# Nanobody substitutions against a Bacteroidota thioredoxin family protein

The target is a thioredoxin family protein from Bacteroidota, possibly one domain of a longer chain. The binding site consists mainly of loops, bordered by helices and a strand.

Target sequence: MGDKTEPLLLLDFQATWCEPCKWSEPVMEQVLRHFGDRIVLEKIDIDKFPERAREFHVLSVPTFVLLRDGKEIWRYRGFDSAPAMIRMMEPLLSV

Starting nanobody (VHH): DVQLVESGGGLVQPGGSLRLSCAASGDISGIKRMGWYRQAPGKQRELVATINSYGTTNYADSVKGRFTISRDNAKNTVYLQMNSLRPEDTAVYYCNAIKRETPYIRRLYWGQGTLVTVSS

In silico complex, binder last:
């Protein structure tokens, strides 16, 4: 069979007027490099896709939401250093 | 911690005018931008007009030249003057504020909405 350890989906809710969203980009590049193909990032502009923001009750940017099999298992408002973000996410992506 | 109360919606004929108001209250320090979004039936919410804390304004192309956003700092109130109204302007209009919650977080606040109907 087809084994398929599907990557978890990391949603990155953002907006063009959001300066800290821009500041988070190099941090999230490091996070993505660390986890490799275990996660896929999807950026969502809350002004272009307001129904997605409403679905997840997003009222601040940046907001990151981690999904496993379509279900939210973690979220974080704002961002922190790459090591801190990795520390928070590692237990969720273990095993 | 920020409350936004809209008023001024109603029924108007094409070519008419309305003025929307949005009063902000609560912990309003740190608001960086206020503005208006609208949502027509069956459509996505869209940005209409914004005004930042320095008075800089921005408008959607569909309303430029017809709508004017302004602010009364003493009342913590923003206004949307809507002139030359068209049936396609029919929507629920929502006041929005962007607040700097931390250096790394921009928080959005929304009003309850006020209905504008432009009936031919």
């Amino acid at each position: 069979m087809g084994d398929k350890t599907e990557p978890l989906l990391l949603l990155d809710f953002q907006a063009t007027w959001c300066e800290p969203c821009k500041w988070s980009e190099p941090v999230m590049e490091q996070v993505l490099r660390h986890f490799g193909d275990r996660i896929v990032l999807e950026k969502i502009d809350i002004d272009k896709f307001p129904e997605r923001a409403r679905e997840f009750h997003v009222l601040s940017v940046p907001t990151f939401v981690l999904l496993r099999d379509g279900k939210e298992i973690w979220r974080y408002r704002g961002f922190d250093s790459a090591p801190a973000m990795i520390r928070m996410m590692e237990p969720l992506l273990s095993v | 911690d920020v409350q936004l109360v809209e008023s001024g919606g109603g029924l108007v004929q094409p070519g008419g005018s309305l003025r929307l108001s949005c009063a902000a209250s609560g912990d309003i320090s740190g608001i960086k931008r206020m503005g208006w979004y609208r949502q027509a039936p069956g459509k996505q919410r869209e940005l209409v007009a914004t005004i930042n804390s320095y008075g800089t304004t921005n408008y959607a192309d569909s309303v430029k030249g017809r709508f004017t956003i302004s602010r009364d700092n003493a009342k913590n109130t923003v206004y949307l003057q809507m002139n030359s109204l068209r049936p396609e302007d029919t929507a629920v209009y929502y006041c929005n504020a962007i607040k700097r919650e931390t250096p790394y977080i921009r928080r959005l606040y929304w009003g309850q909405g006020t209905l504008v109907t432009v009936s031919s």

Numbering runs sequentially along each chain, without an antibody scheme. The binder's CDR3 lies across target Trp17, Pro20, Leu59 to Val61 and Arg77 to Phe79, while its framework meets target Asp47 and Pro50. All structures and effects here are computed predictions, and real binding may differ.

Each step is built on and compared with the working design, the best so far.

## 1. Binder positions 54, 104, 106 and 108

The short version for p.Tyr54Gly + p.Tyr104His + p.Arg106Leu + p.Leu108Lys: likely worse binding. Binder Lys108 forms a salt bridge with target Asp47 but gives up leucine's contacts with target Ile46, Leu59 and Ser60, including a backbone hydrogen bond to Leu59. That loss may outweigh the new contacts from binder His104 to the target Phe79 backbone and binder Leu106 to target Cys18, though no substitution is isolated. The starting sequence remains the working design.

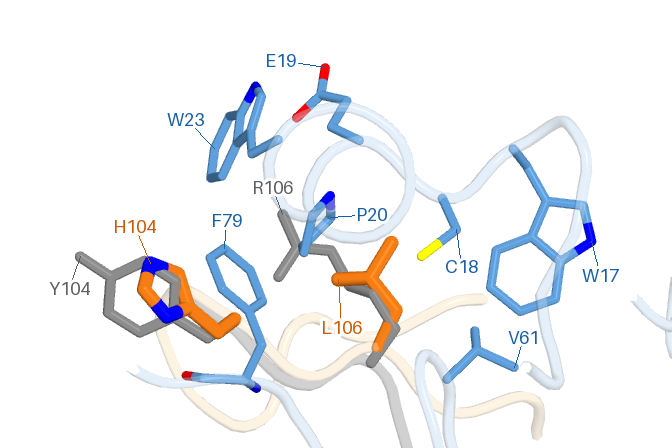
Binder p.Arg106Leu + p.Tyr104His near target Trp17, Pro20, Trp23 and Phe79, with old side chains gray, new ones orange and target residues blue. Throughout, dashed lines are the polar contacts of just the one model drawn; the text counts only contacts that most of the models share.

## 2. Binder positions 104 and 108

The binder is altered by p.Tyr104Val + p.Leu108Ile, and its predicted grip tightens. Binder Val104 leaves target Trp23 but stays against Phe79. Binder Ile108 trades target Ile46 for Val61 and keeps the backbone bond to Leu59. Compact, branched side chains may suit these spots, though either substitution could be responsible. Both enter the working design.

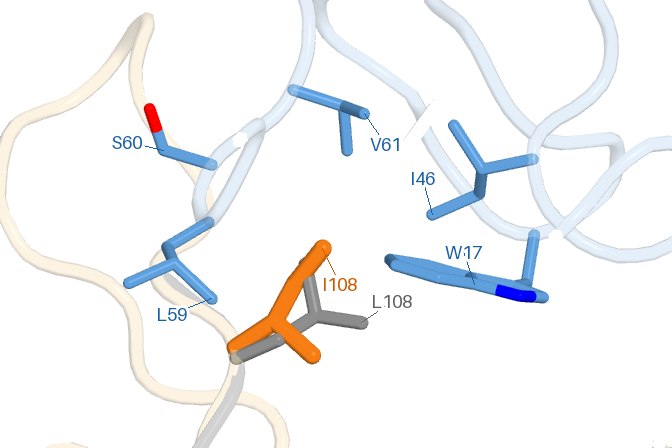
Binder p.Leu108Ile among target Trp17, Ile46, Leu59, Ser60 and Val61.

## 3. Binder position 107

Applied to this binder, p.Arg107Val is predicted to be strongly detrimental to binding. The change removes a positive charge near target Arg77, but valine only grazes that residue, Leu59 and Ser60. A short nonpolar side chain may suit this polar spot poorly, though the contacts do not explain so large a drop. Binder Arg107 stays.

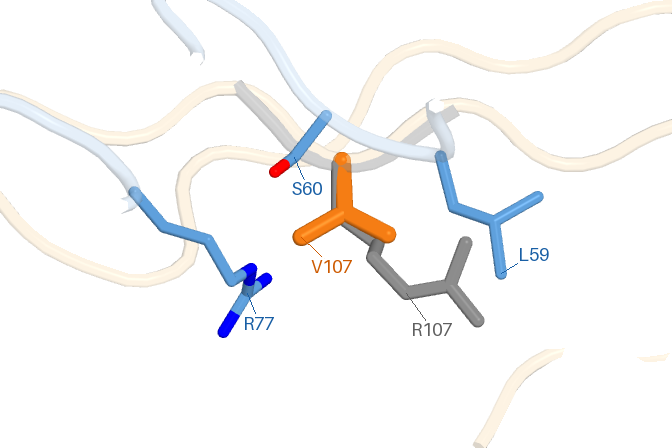
Binder p.Arg107Val beside target Leu59, Ser60 and Arg77.

## 4. Binder positions 33 and 98

The short version for p.Arg33Tyr + p.Ile98Phe: likely much worse binding. Both original residues, in CDR1 and CDR3 respectively, rest against target Trp17. The variant has no reliable pose, so crowding of the tryptophan by the new rings is only a guess. Neither is kept.

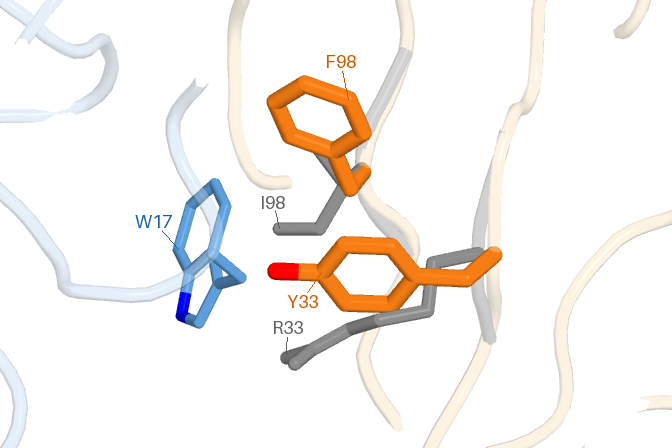
Binder p.Arg33Tyr + p.Ile98Phe near target Trp17, laid onto the earlier design's pose.

## 5. Binder position 33

With p.Arg33Met, the binder's modelled grip tightens. Methionine lies against target Trp17 as arginine does, and its flexible, uncharged chain plausibly suits the indole ring. The gain comes even though binder Gln44 loses a hydrogen bond to target Glu51. Met33 joins the working design.

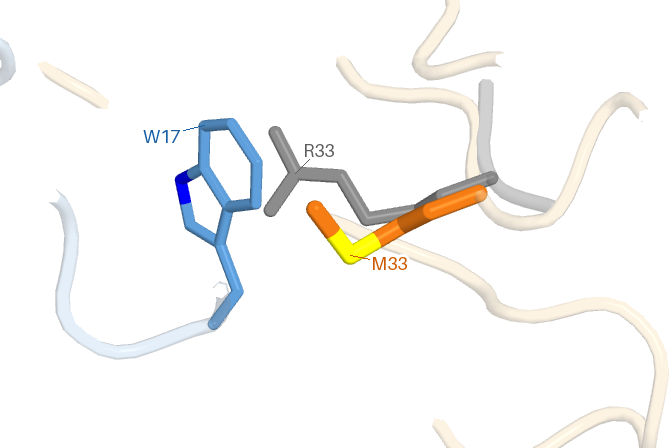
Binder p.Arg33Met beside target Trp17.

## 6. Binder positions 98 and 103

The pair p.Ile98Leu + p.Pro103Val is predicted to be highly detrimental to binding. In the working design, binder Ile98 sits against target Trp17, while binder Pro103 only brushes target Pro20 and Trp23. The variant cannot be placed with confidence. Isoleucine's exact shape may matter, but the substitutions are not separated, and both are dropped.

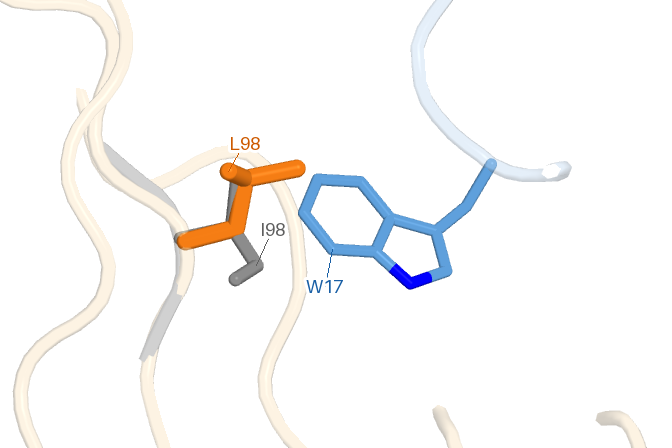
Binder p.Ile98Leu near target Trp17, laid onto the earlier design's pose.

## 7. Binder positions 101, 104, 106 and 107

The short version for p.Glu101Asp + p.Val104Lys + p.Arg106Leu + p.Arg107Asn: likely no change in binding. Binder Asp101 preserves the salt bridge to target Arg77, and binder Lys104 still touches target Phe79. Binder Leu106 adds contacts with target Trp17 and Cys18, and binder Asn107 replaces charge repulsion with a hydrogen bond to target Arg77. The contacts do not reveal why these gains bring no net benefit. The working design stands.

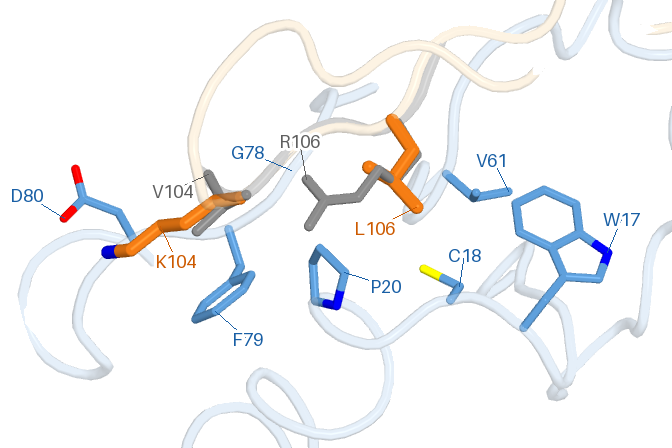
Binder p.Arg106Leu + p.Val104Lys near target Trp17, Cys18, Pro20 and Phe79.

## 8. Binder positions 52, 100, 106 and 107

The binder is altered by p.Asn52Thr + p.Arg100Trp + p.Arg106Leu + p.Arg107Gln, and its computed grip tightens. Binder Trp100 covers target Pro20 and Trp23, where arginine makes no lasting contact. Binder Leu106 again reaches target Trp17 and Cys18, and binder Gln107 hydrogen bonds to both target Arg77 and the Leu59 backbone. Binder Lys32 gains a salt bridge to target Glu19, while CDR2 position 52 stays off the interface.

More nonpolar packing and less repulsion near target Arg77 could explain the gain, but no single substitution can be credited. All four are carried forward.

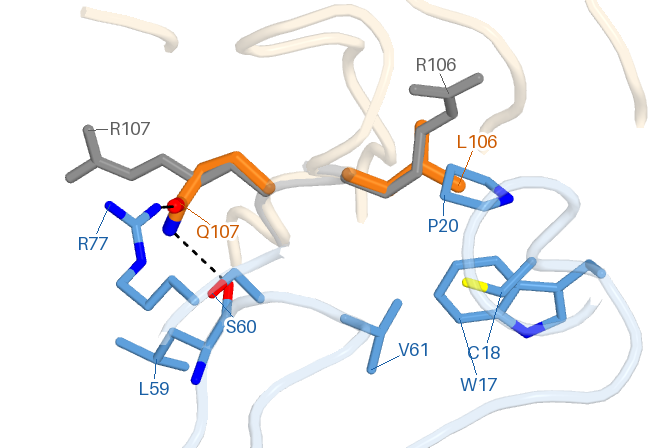
Binder p.Arg106Leu + p.Arg107Gln near target Trp17, Cys18, Pro20, Leu59 and Arg77.

## 9. Binder positions 33 and 106

Applied to this binder, p.Met33Tyr + p.Leu106Met is predicted to be detrimental to binding. Binder Tyr33 still meets target Trp17, and binder Met106 keeps leucine's partners, target Trp17, Cys18, Pro20 and Val61. The unchanged contacts leave the decline unexplained, and neither substitution is kept.

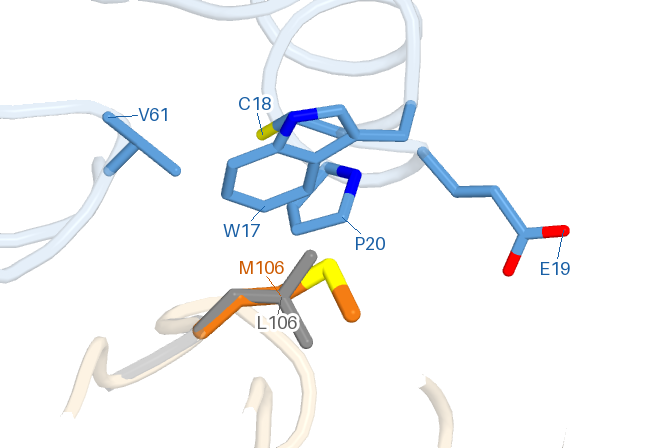
Binder p.Leu106Met beside target Trp17, Cys18, Pro20 and Val61.

## 10. Binder position 103

The short version for p.Pro103Leu: likely no change in binding. Leucine, like proline, only skims target Pro20 and Trp23, so its extra nonpolar surface presumably goes unused. The working design keeps Pro103.

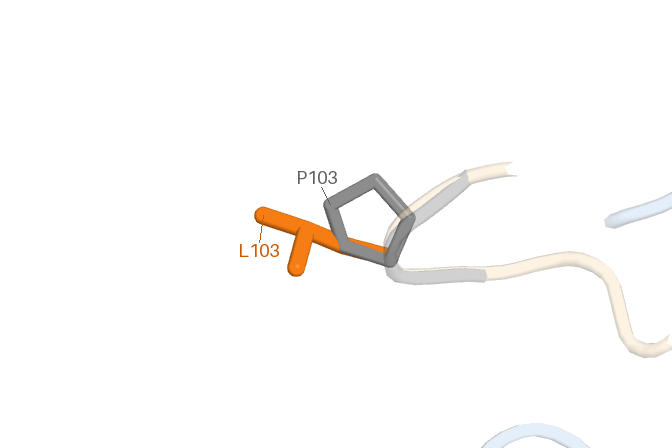
Binder p.Pro103Leu, with no target residue close enough to draw.

## 11. Binder positions 33 and 54

After p.Met33Arg + p.Tyr54Gly, the predicted grip stays about as it is. Binder Arg33 rests against target Trp17 as methionine does, and position 54 in CDR2 has no stable contact either way. Methionine's advantage in step 5 may therefore depend on context, or Gly54 may offset its loss. The working design is unchanged.

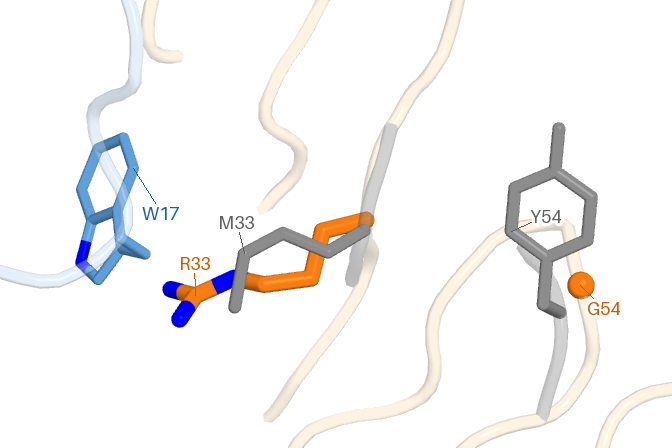
Binder p.Met33Arg + p.Tyr54Gly, shown with target Trp17.

## 12. Binder positions 103 and 108

The pair p.Pro103Ile + p.Ile108Phe is predicted to be detrimental to binding. Binder Ile103 remains peripheral. Binder Phe108 extends isoleucine's contacts to target Ile46, Val58 and Val61, but binder Trp100 loses target Trp23. The larger ring may shift CDR3, in which case touching more residues does not mean fitting better. Both substitutions are set aside.

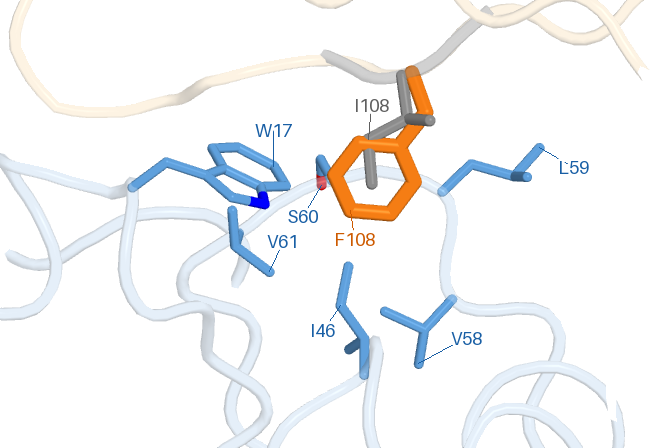
Binder p.Ile108Phe among target Trp17, Ile46 and Val58 to Val61.

## 13. Binder position 106

The short version for p.Leu106Phe: likely much worse binding. Phenylalanine abandons leucine's place against target Trp17, Cys18 and Pro20, and its backbone bonds to target Leu59 instead of Val61. Binder Ile108 also loses target Trp17, and the salt bridge to target Glu19 breaks. The ring seems too bulky for the original spot, pushing the loop out of register. Leu106 stays.

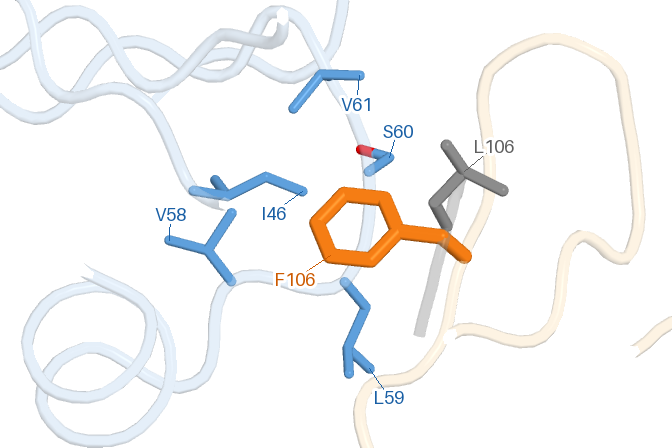
Binder p.Leu106Phe near target Leu59, Ser60 and Val61, with the old binder laid onto the new pose.

## 14. Binder positions 98 and 107

The binder is altered by p.Ile98Gly + p.Gln107Asn, and its modelled grip loosens sharply. Lacking a side chain, binder Gly98 hardly reaches target Trp17, and binder Ile108 loses that contact too. The shorter Asn107 holds target Arg77 but misses the Leu59 backbone. Since Asn107 is tolerated within step 7, glycine is the likelier cause. Neither is carried forward.

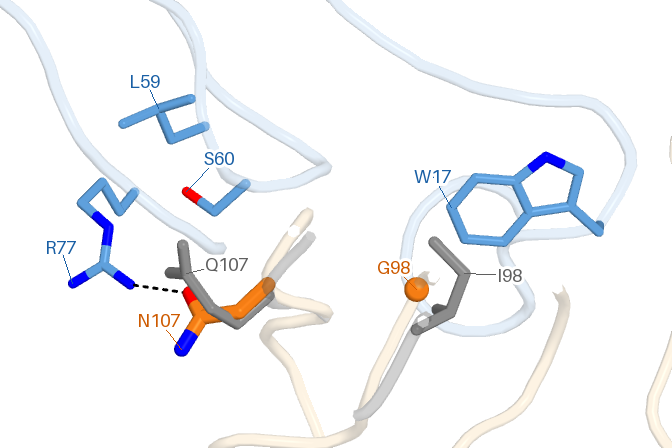
Binder p.Gln107Asn + p.Ile98Gly near target Trp17, Leu59, Ser60 and Arg77.

## 15. Binder positions 32 and 103

Applied to this binder, p.Lys32Asn + p.Pro103Leu is predicted to be neutral for binding. Binder Asn32, in CDR1, gives up lysine's salt bridge to target Glu19, and Leu103 again makes only glancing contact. As Leu103 alone is neutral in step 10, the bridge appears to contribute little. The working design stands.

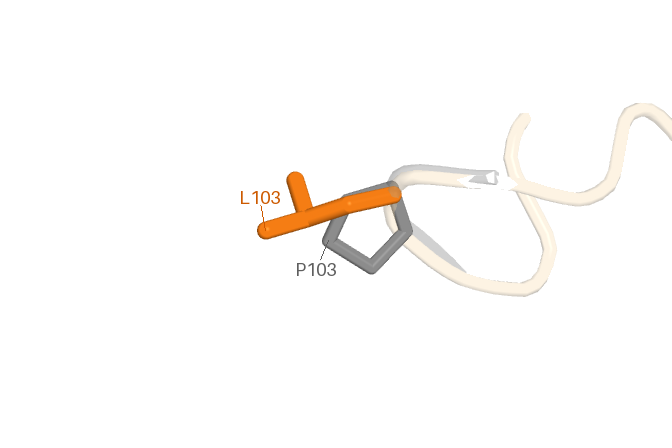
Binder p.Pro103Leu, with no target residue within drawing range.

## 16. Binder positions 103, 105, 106 and 107

The short version for p.Pro103Arg + p.Ile105Asp + p.Leu106Pro + p.Gln107Phe: likely much worse binding. No dependable pose emerges, so any explanation is tentative. Aspartate replaces the isoleucine lying against target Arg77 and Gly78, proline has no backbone NH to offer target Val61, and phenylalanine cannot make glutamine's side-chain hydrogen bonds. None is kept.

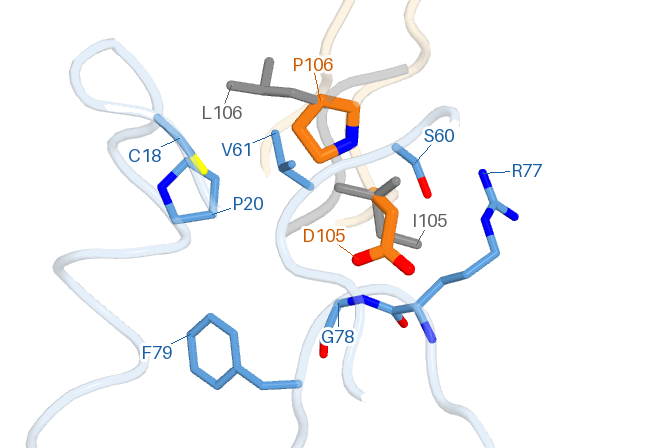
Binder p.Leu106Pro + p.Ile105Asp near target Pro20, Val61, Arg77 and Gly78, laid onto the earlier design's pose.

## 17. Binder position 103

With p.Pro103Glu, the expected grip is essentially unchanged. Glutamate brushes target Pro20 and Trp23 as lightly as proline does, suggesting that this position is exposed enough to accept a charge. Pro103 remains.

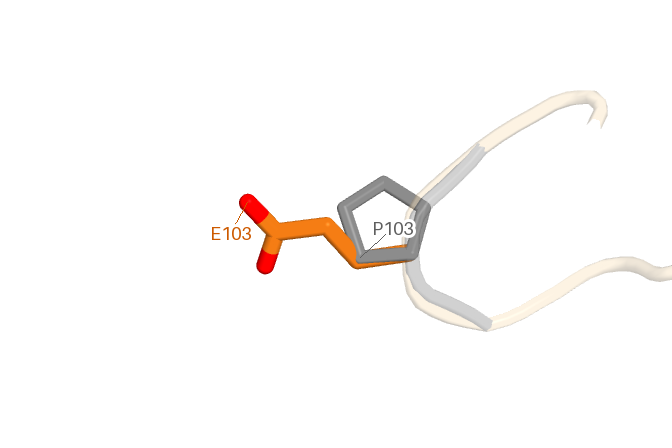
Binder p.Pro103Glu, with no target residue near enough to show.

## The final design

The best design is the one from step 8, combining p.Arg33Met + p.Asn52Thr + p.Arg100Trp + p.Tyr104Val + p.Arg106Leu + p.Arg107Gln + p.Leu108Ile. It is predicted to bind far better than the starting nanobody, through a confidently modelled interface.

Final sequence: DVQLVESGGGLVQPGGSLRLSCAASGDISGIKMMGWYRQAPGKQRELVATITSYGTTNYADSVKGRFTISRDNAKNTVYLQMNSLRPEDTAVYYCNAIKWETPVILQIYWGQGTLVTVSS

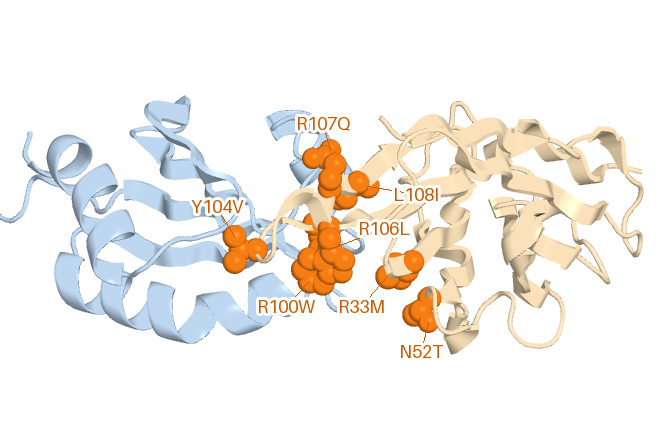
The whole final complex, with the target pale blue, the binder pale orange and side chains that differ from the start as orange spheres.

## What this target wants from a binder

The predictions favor moderately sized nonpolar side chains around target Trp17: binder Ile98, Leu106, Ile108 and, less decisively, Met33. Positions 106 and 108 also anchor CDR3 through backbone hydrogen bonds to target Val61 and Leu59. The favored design places binder Trp100 over target Pro20 and Trp23, and binder Val104 and Ile105 along target Arg77 to Phe79.

Target Arg77 appears best served by an acidic residue at binder position 101 and a neutral hydrogen bonding one at 107, where glutamine also reaches the target Leu59 backbone. Binder position 103 accepts leucine or glutamate, and the salt bridge from binder Lys32 looks dispensable.

The predictions most clearly disfavor binder Phe106 and Val107. Every variant that replaces Ile98, or carries Tyr33, Lys108 or Phe108, also fares worse, though always alongside other substitutions.